# Mutating a nanobody against a CAP-Gly domain protein

The nanobody covers a mixed surface of hydrophobic and charged residues, formed by the target's N-terminus, a loop, and a short helix and strand near its C-terminus. The target is a CAP-Gly domain-containing protein from Clupeocephala.

Target sequence: MDLQIGHRVRVLLPTGRISTGTLRYLGQPHGSSDFYLGVELELAENVKEVGTYQGQCYFDCKPGHGAFVAFSKLLLAWE

Starting nanobody: QVQLQESGGGLVQAGGSLRLSCAASGNIDGINVFGWYRQAPGKEREFVAGINLIYTLYADSVKGRFTISRDNAKNTVYLQMNSLKPEDTAVYYCAATDSVTDTRYWGQGTQVTVSS

Co-folded model of the target and the binder:
Amino acid sequence: MDLQIGHRVRVLLPTGRISTGTLRYLGQPHGSSDFYLGVELELAENVKEVGTYQGQCYFDCKPGHGAFVAFSKLLLAWE
Amino acid sequence: QVQLQESGGGLVQAGGSLRLSCAASGNIDGINVFGWYRQAPGKEREFVAGINLIYTLYADSVKGRFTISRDNAKNTVYLQMNSLKPEDTAVYYCAATDSVTDTRYWGQGTQVTVSS
């Protein structure tokens, strides 16, 4: 299954929490050496960032609902 | 320790196809993600495609032209590259990620050259 913007995802966050969200960004942010999933989480997490990486916005989301997640931390995706 | 060996690179005319292989060996028990990256002279290394047990993803520049696949019995990952363009010219690297330790392993790279 090819991942696409709008897919629902379950991801492992750096906190160790497994969370559900919607895929809003697929790409390599400026200054990054790797590819990330930008996820709008269903529930607010105790994280500071919204769709911003190193001061640049890559996707919009509800405040406190944004996360950048490595592909290695993707657990499940569905349409 | 994990070793990755790429093969299948070469010279091809624009519009042609190549199939890259990445054979993984060593202690691969924790490896759950493989990826292909490429680096052209004077440019930063960029992501091309990634695969885990179920899901694939692609950079926009290769979507629809390249296909990543995996043969678990052979511990080998493939990149089928179709409709090749001169801008696809680069050294292609295989990468493997151990999601338990967050360690990434790289192959030595294989040259792909696409002539017009």

All structures and binding effects here are computed rather than measured, and could be mistaken. Numbering runs sequentially along each chain, without an antibody scheme. Mutations are always in the binder, and each variant is built on and compared with the incumbent, the best design so far.

## N52F+Y55F+T56K

Q: Does N52F+Y55F+T56K leave predicted affinity intact?

A: Yes, and the starting design remains the incumbent. In CDR2, F52 still rests on target F71, F55 keeps the tyrosine's packing, and K56 preserves the backbone pairing with target M1 and L3. Side-chain hydrogen bonds to target M1, D2 and A77 disappear, suggesting they are dispensable in this combination.

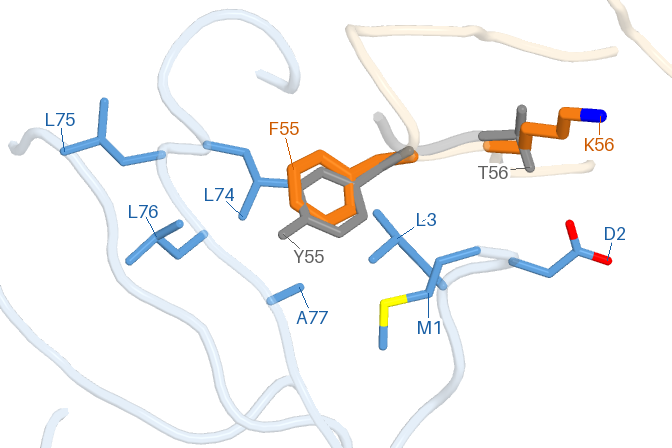
Y55F and T56K, old side chains gray and new ones orange, with target residues including M1, D2 and A77 in blue. Here and below, any dashes link polar atoms that lie close in one sampled model; only those that persist from model to model count as bonds in the text.

## Y55S+T56I+R104Q

Q: Is predicted binding stronger or weaker with Y55S+T56I+R104Q?

A: Weaker, so the incumbent stays. Y55 normally lies against target M1, L3, F71, L74, L76 and A77, while R104 in CDR3 forms a salt bridge with target D34. The variant cannot be placed reliably, but losing both ring and charge is a plausible cost.

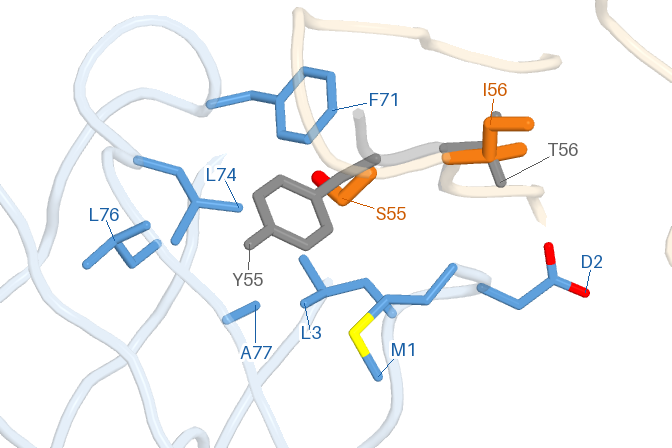
Y55S and T56I beside target M1, D2, L3 and F71.

## Y55V+L57N

Q: Briefly, how does Y55V+L57N change modelled binding?

A: It erodes modelled binding and is dropped. V55 reaches only L3 and F71 of the target's hydrophobic patch. N57, also in CDR2, still meets target L3, F35 and F71, but a polar amide probably suits these greasy neighbours less than leucine does.

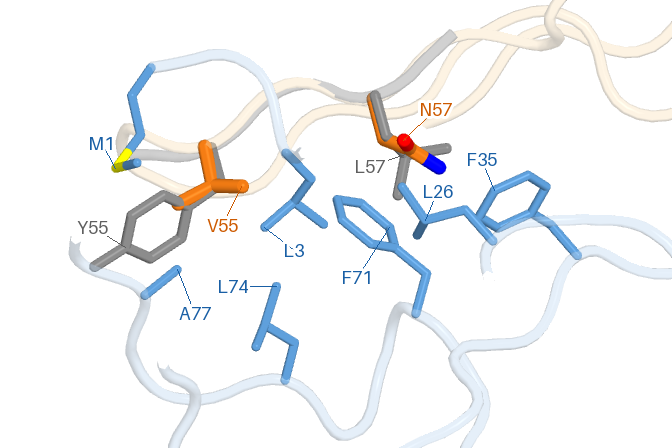
Y55V and L57N with target L3, F35 and F71.

## Y55F+Y58F+R104Q

Q: Does expected affinity survive Y55F+Y58F+R104Q?

A: No, expected affinity drops, and the incumbent holds. The mutations remove the hydroxyl bonded to target A77, another on the CDR2 ring touching target D2, and the charge facing target D34. No dependable pose emerges, but F55 is tolerated in the first variant, so suspicion falls on the other mutations.

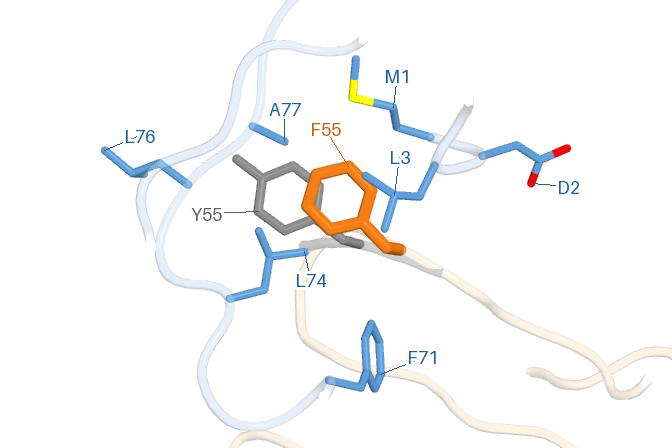
Y55F among target M1, L3, L76 and A77.

## I51V+N52S+L57M

Q: Which word fits the computed binding of I51V+N52S+L57M: stronger or weaker?

A: Neither; it is about equal, and nothing is carried forward. Within CDR2, position 51 still grazes target F71 and S52 keeps asparagine's contact with it. M57 retains leucine's hydrophobic partners and adds target L37, without evident net benefit.

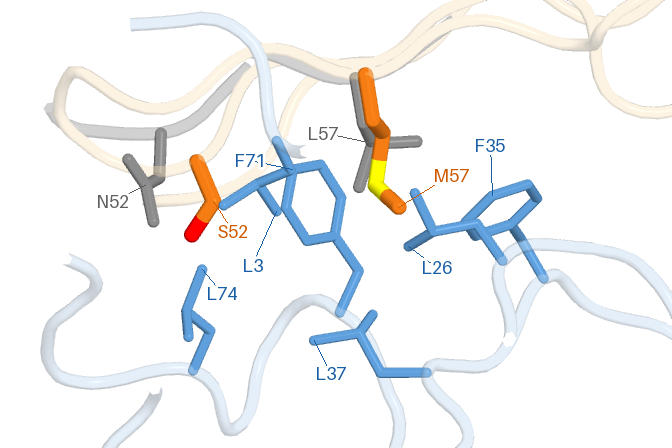
L57M and N52S near target F35, L37 and F71.

## N52R

Q: What does N52R do to predicted binding?

A: It boosts predicted binding, and this variant becomes the incumbent. Like asparagine, arginine lies against target F71, but it also donates a hydrogen bond to the backbone of target L74. That longer polar reach probably explains the gain.

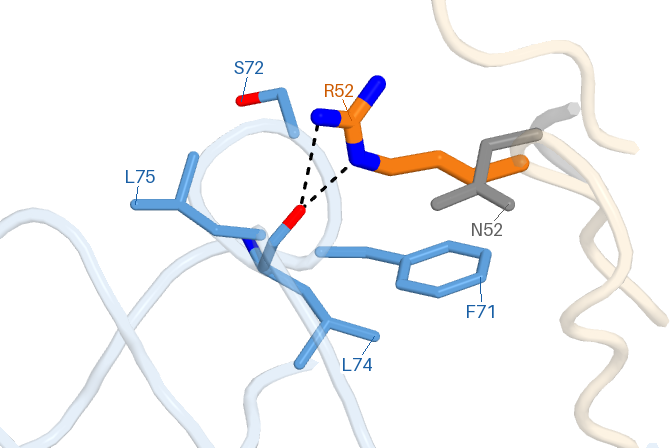
N52R with target F71, S72, L74 and L75.

## N32S

Q: Is computed affinity preserved after N32S?

A: Yes, and the incumbent keeps N32. This CDR1 asparagine hydrogen-bonds to the backbone of target S72, whereas serine makes no lasting contact. R52 gains packing against target S72, so the lost bond may be either minor or offset.

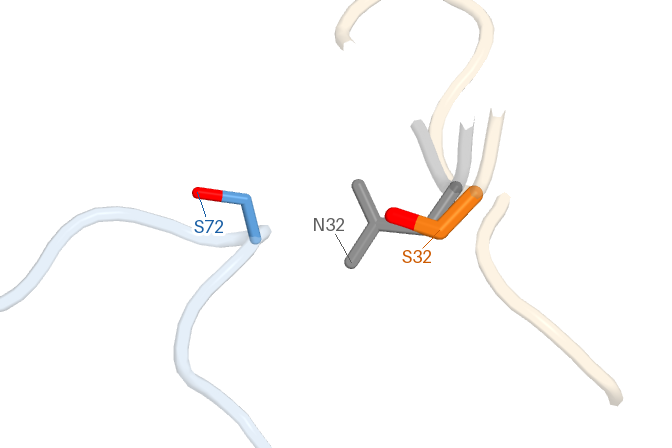
N32S beside target S72.

## I51V

Q: Does I51V make modelled binding stronger or weaker?

A: Neither; the two are about level, so I51 stays. Both side chains only brush target F71, which suggests that the removed carbon contributes little to the interface.

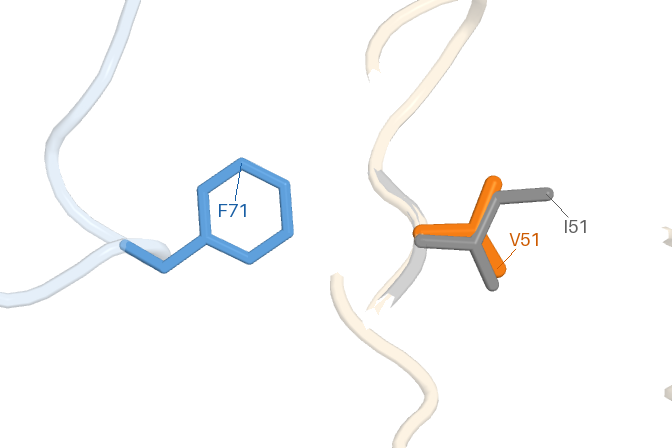
I51V beside target F71.

## G50Y+Y55W+S99P

Q: How does G50Y+Y55W+S99P alter expected binding?

A: It severely erodes expected binding and is discarded. With no trustworthy pose, the cause is uncertain. Tyrosine may be too bulky where G50 of CDR2 skims target F71. Proline in CDR3 may disturb S99's packing against target S72 and its backbone hydrogen bond to target K73.

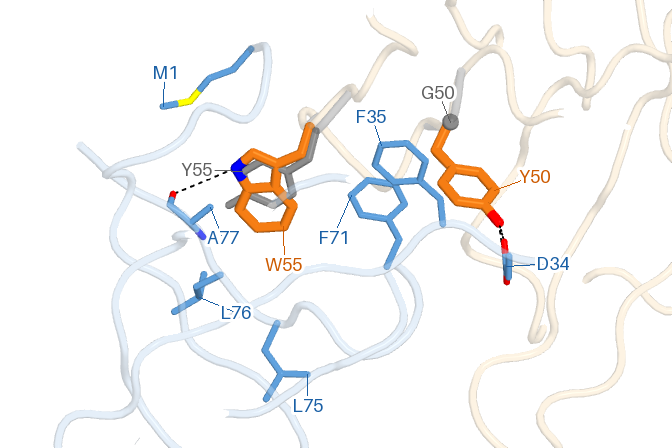
Y55W and G50Y with target M1, F35, F71 and L76.

## Y55V+L57V

Q: Does predicted affinity hold up under Y55V+L57V?

A: Yes, though the incumbent stays. V55 loses target M1, L76 and A77 but keeps L3, F71 and L74. V57 adds target L26 to leucine's contacts, and R52 gains a bond to the backbone of target S72. The contrast with Y55V+L57N suggests that position 57 prefers nonpolar side chains, although the backgrounds also differ at 52.

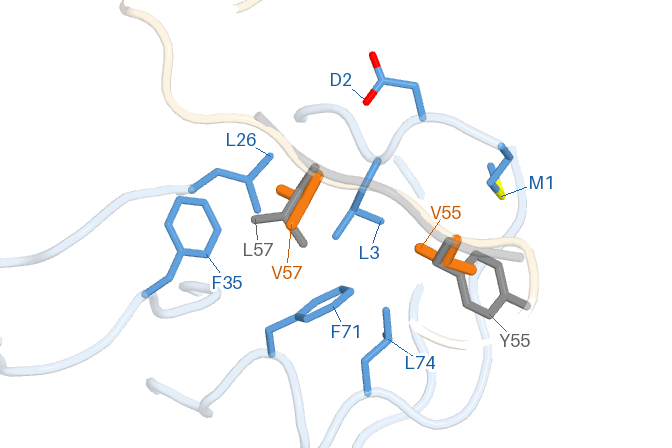
Y55V and L57V among target L3, L26, F35 and F71.

## V33A+R104K

Q: Stronger or weaker: how is V33A+R104K predicted to bind?

A: About equally, and neither mutation is kept. In CDR1, A33 loses target F71 but retains S72, which binder R52 and T97 now also touch. K104 maintains the salt bridge to target D34, suggesting that either positive side chain can serve.

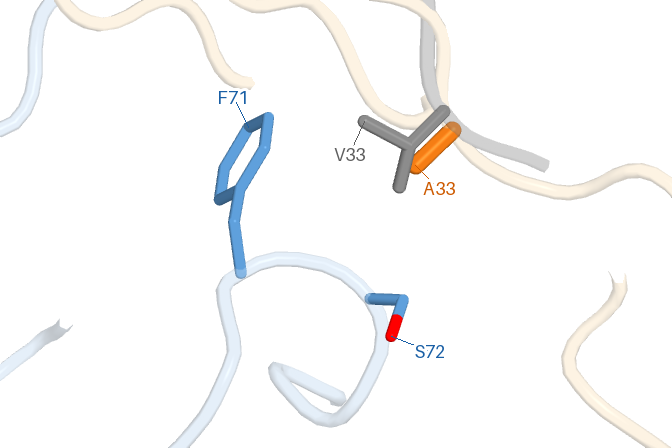
V33A next to target F71 and S72.

## Y55N+Y58K+D102V

Q: How does Y55N+Y58K+D102V affect computed binding?

A: Computed binding falls sharply, and the incumbent stands. Two rings go, one from the target's hydrophobic patch and one from beside its D2, along with the CDR3 charge that pairs with target K73. Any of these could matter, and there is no reliable pose to help separate them.

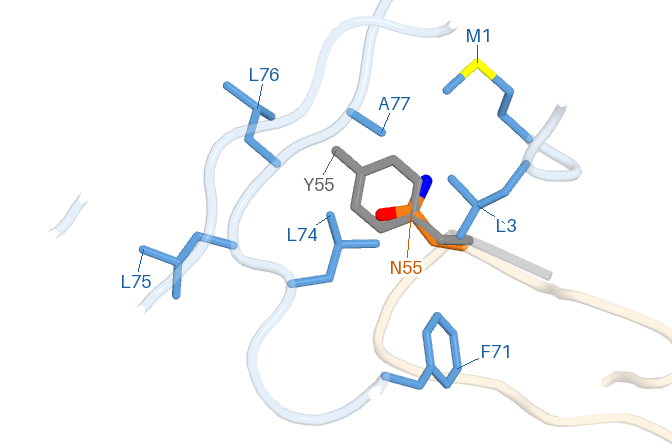
Y55N amid target M1, L3, F71 and L74.

## T56R+L57A

Q: Does T56R+L57A leave modelled affinity unchanged?

A: No, modelled affinity actually increases, and both mutations join the incumbent. R56 keeps the backbone pairing with target M1 and L3 and replaces threonine's hydrogen bond to target D2 with a salt bridge. A57 gives up target L3 but still touches F35 and F71. Charge pairing is a plausible source of the gain, though neither mutation is tested alone.

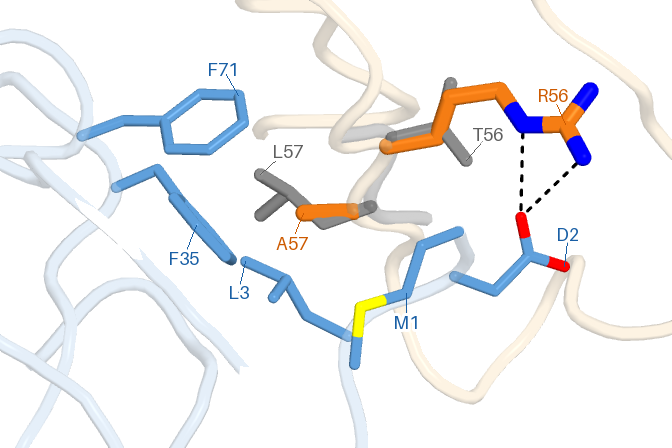
T56R and L57A with target D2, L3, F35 and F71.

## I51L

Q: Pick a word for the expected binding of I51L: stronger or weaker?

A: Neither; it is much the same, and I51 remains. Leucine, like isoleucine, scarcely reaches target F71. Binder A57 loses its own contact with that ring at no apparent cost.

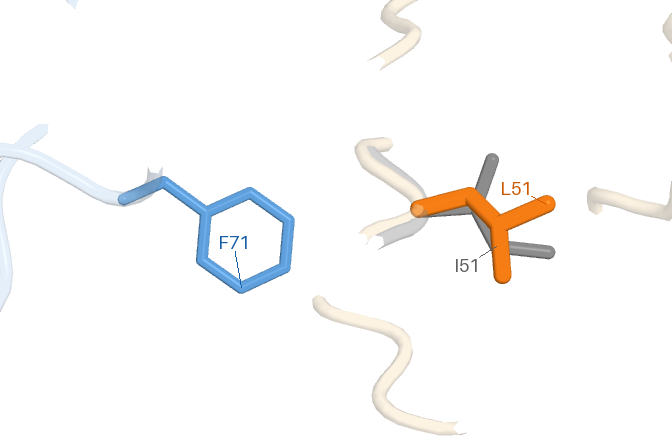
I51L near target F71.

## N32K+R52W+I54Y

Q: What happens to predicted binding with N32K+R52W+I54Y?

A: Predicted binding weakens, so the variant is set aside. K32 loses a marginal contact with target S72, and Y54 in CDR2 keeps the backbone bond to target M1. W52 retains arginine's packing and bonds to the backbones of target F71 and L74. These contacts do not explain the decline.

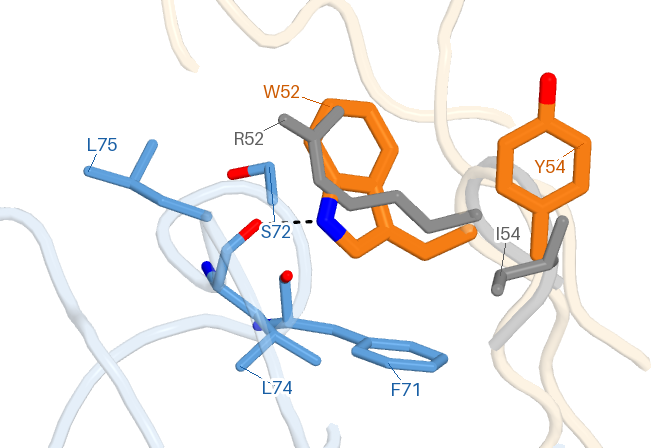
R52W and I54Y with target F71, S72, L74 and L75.

## G30S+G50I+Y55W

Q: Does computed affinity stay the same with G30S+G50I+Y55W?

A: No, computed affinity rises, making this the incumbent. I50 nestles against target F35 and F71, where glycine offers almost nothing. W55 trades target F71 for L75 and keeps the bond to the A77 backbone. Position 30 in CDR1 has no stable contact before or after. Fuller hydrophobic coverage is the likely benefit, but no single mutation can be credited.

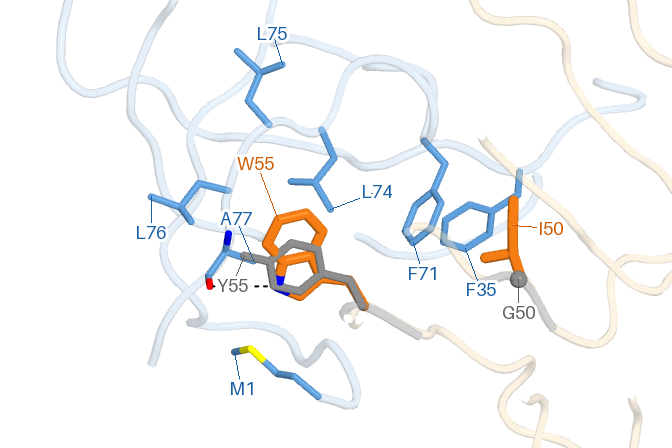
Y55W and G50I among target F35, F71, L75 and A77.

## I50P+Y58K+R104S

Q: Is I50P+Y58K+R104S modelled as a stronger or weaker binder?

A: Far weaker, and it is not kept. No credible pose results, so explanations are tentative. Proline may distort the strand facing target F35 and F71, and serine cannot reproduce R104's salt bridge to target D34. K58 replaces a ring that here only grazes target D2.

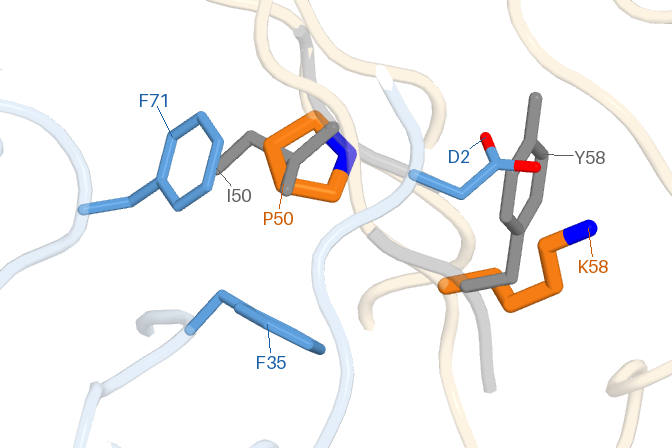
I50P and Y58K with target D2, F35 and F71.

## R52F+W55Y+R56T

Q: How does R52F+W55Y+R56T shift expected binding?

A: It lowers expected binding, so the incumbent remains. F52 packs against target F71, S72 and L74 but cannot supply arginine's hydrogen bond. Y55 swaps target L75 for F71, and T56 lacks the salt bridge to target D2. Binder N32 and V33 also lose contacts, so several losses may share the cost.

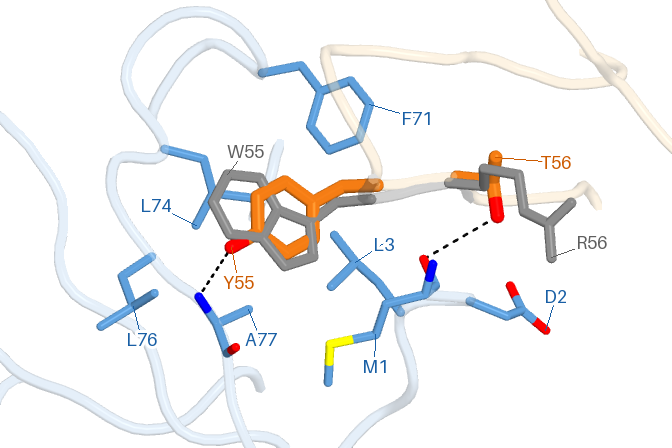
W55Y and R56T beside target M1, D2, F71 and A77.

## The final design: G30S+G50I+N52R+Y55W+T56R+L57A

The overall best design carries these six mutations and is predicted to bind far better than the starting nanobody.

Final sequence: QVQLQESGGGLVQAGGSLRLSCAASGNIDSINVFGWYRQAPGKEREFVAIIRLIWRAYADSVKGRFTISRDNAKNTVYLQMNSLKPEDTAVYYCAATDSVTDTRYWGQGTQVTVSS

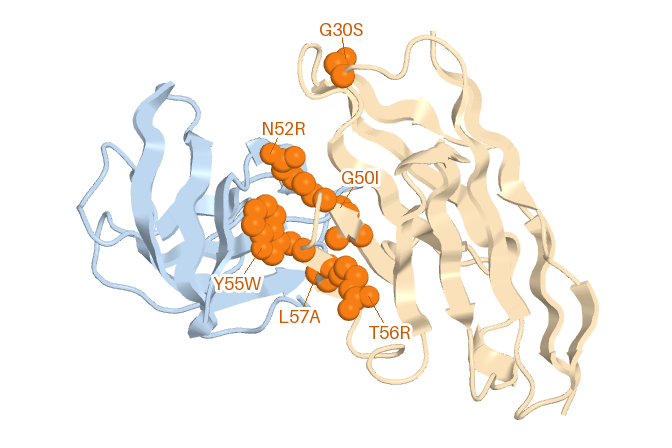
The whole final complex, with the target pale blue, the binder pale orange and side chains that differ from the start as orange spheres.

## What this target wants

The predictions favor an interface led by CDR2. They point to an aliphatic side chain at binder position 50 against target F35 and F71, and a large aromatic at 55 spanning target M1, L3 and L74 through A77. Position 57 accepts nonpolar residues of several sizes. Arginine at 52, reaching the target's L74 backbone, is the only gain shown in isolation.

Around this core, the predictions favor backbone pairing of binder positions 54 and 56 with the target's N-terminus, plus complementary charges: R56 for target D2, D102 for target K73, and arginine or lysine at 104 for target D34. Modest substitutions at binder positions 32, 33 and 51 make little difference.

The predictions argue against neutralizing 102 or 104, placing small polar residues at 55 or 57, putting lysine at 58, or introducing tyrosine at 50 or proline at 50 or 99. Each of these cautions is an inference from variants carrying several mutations.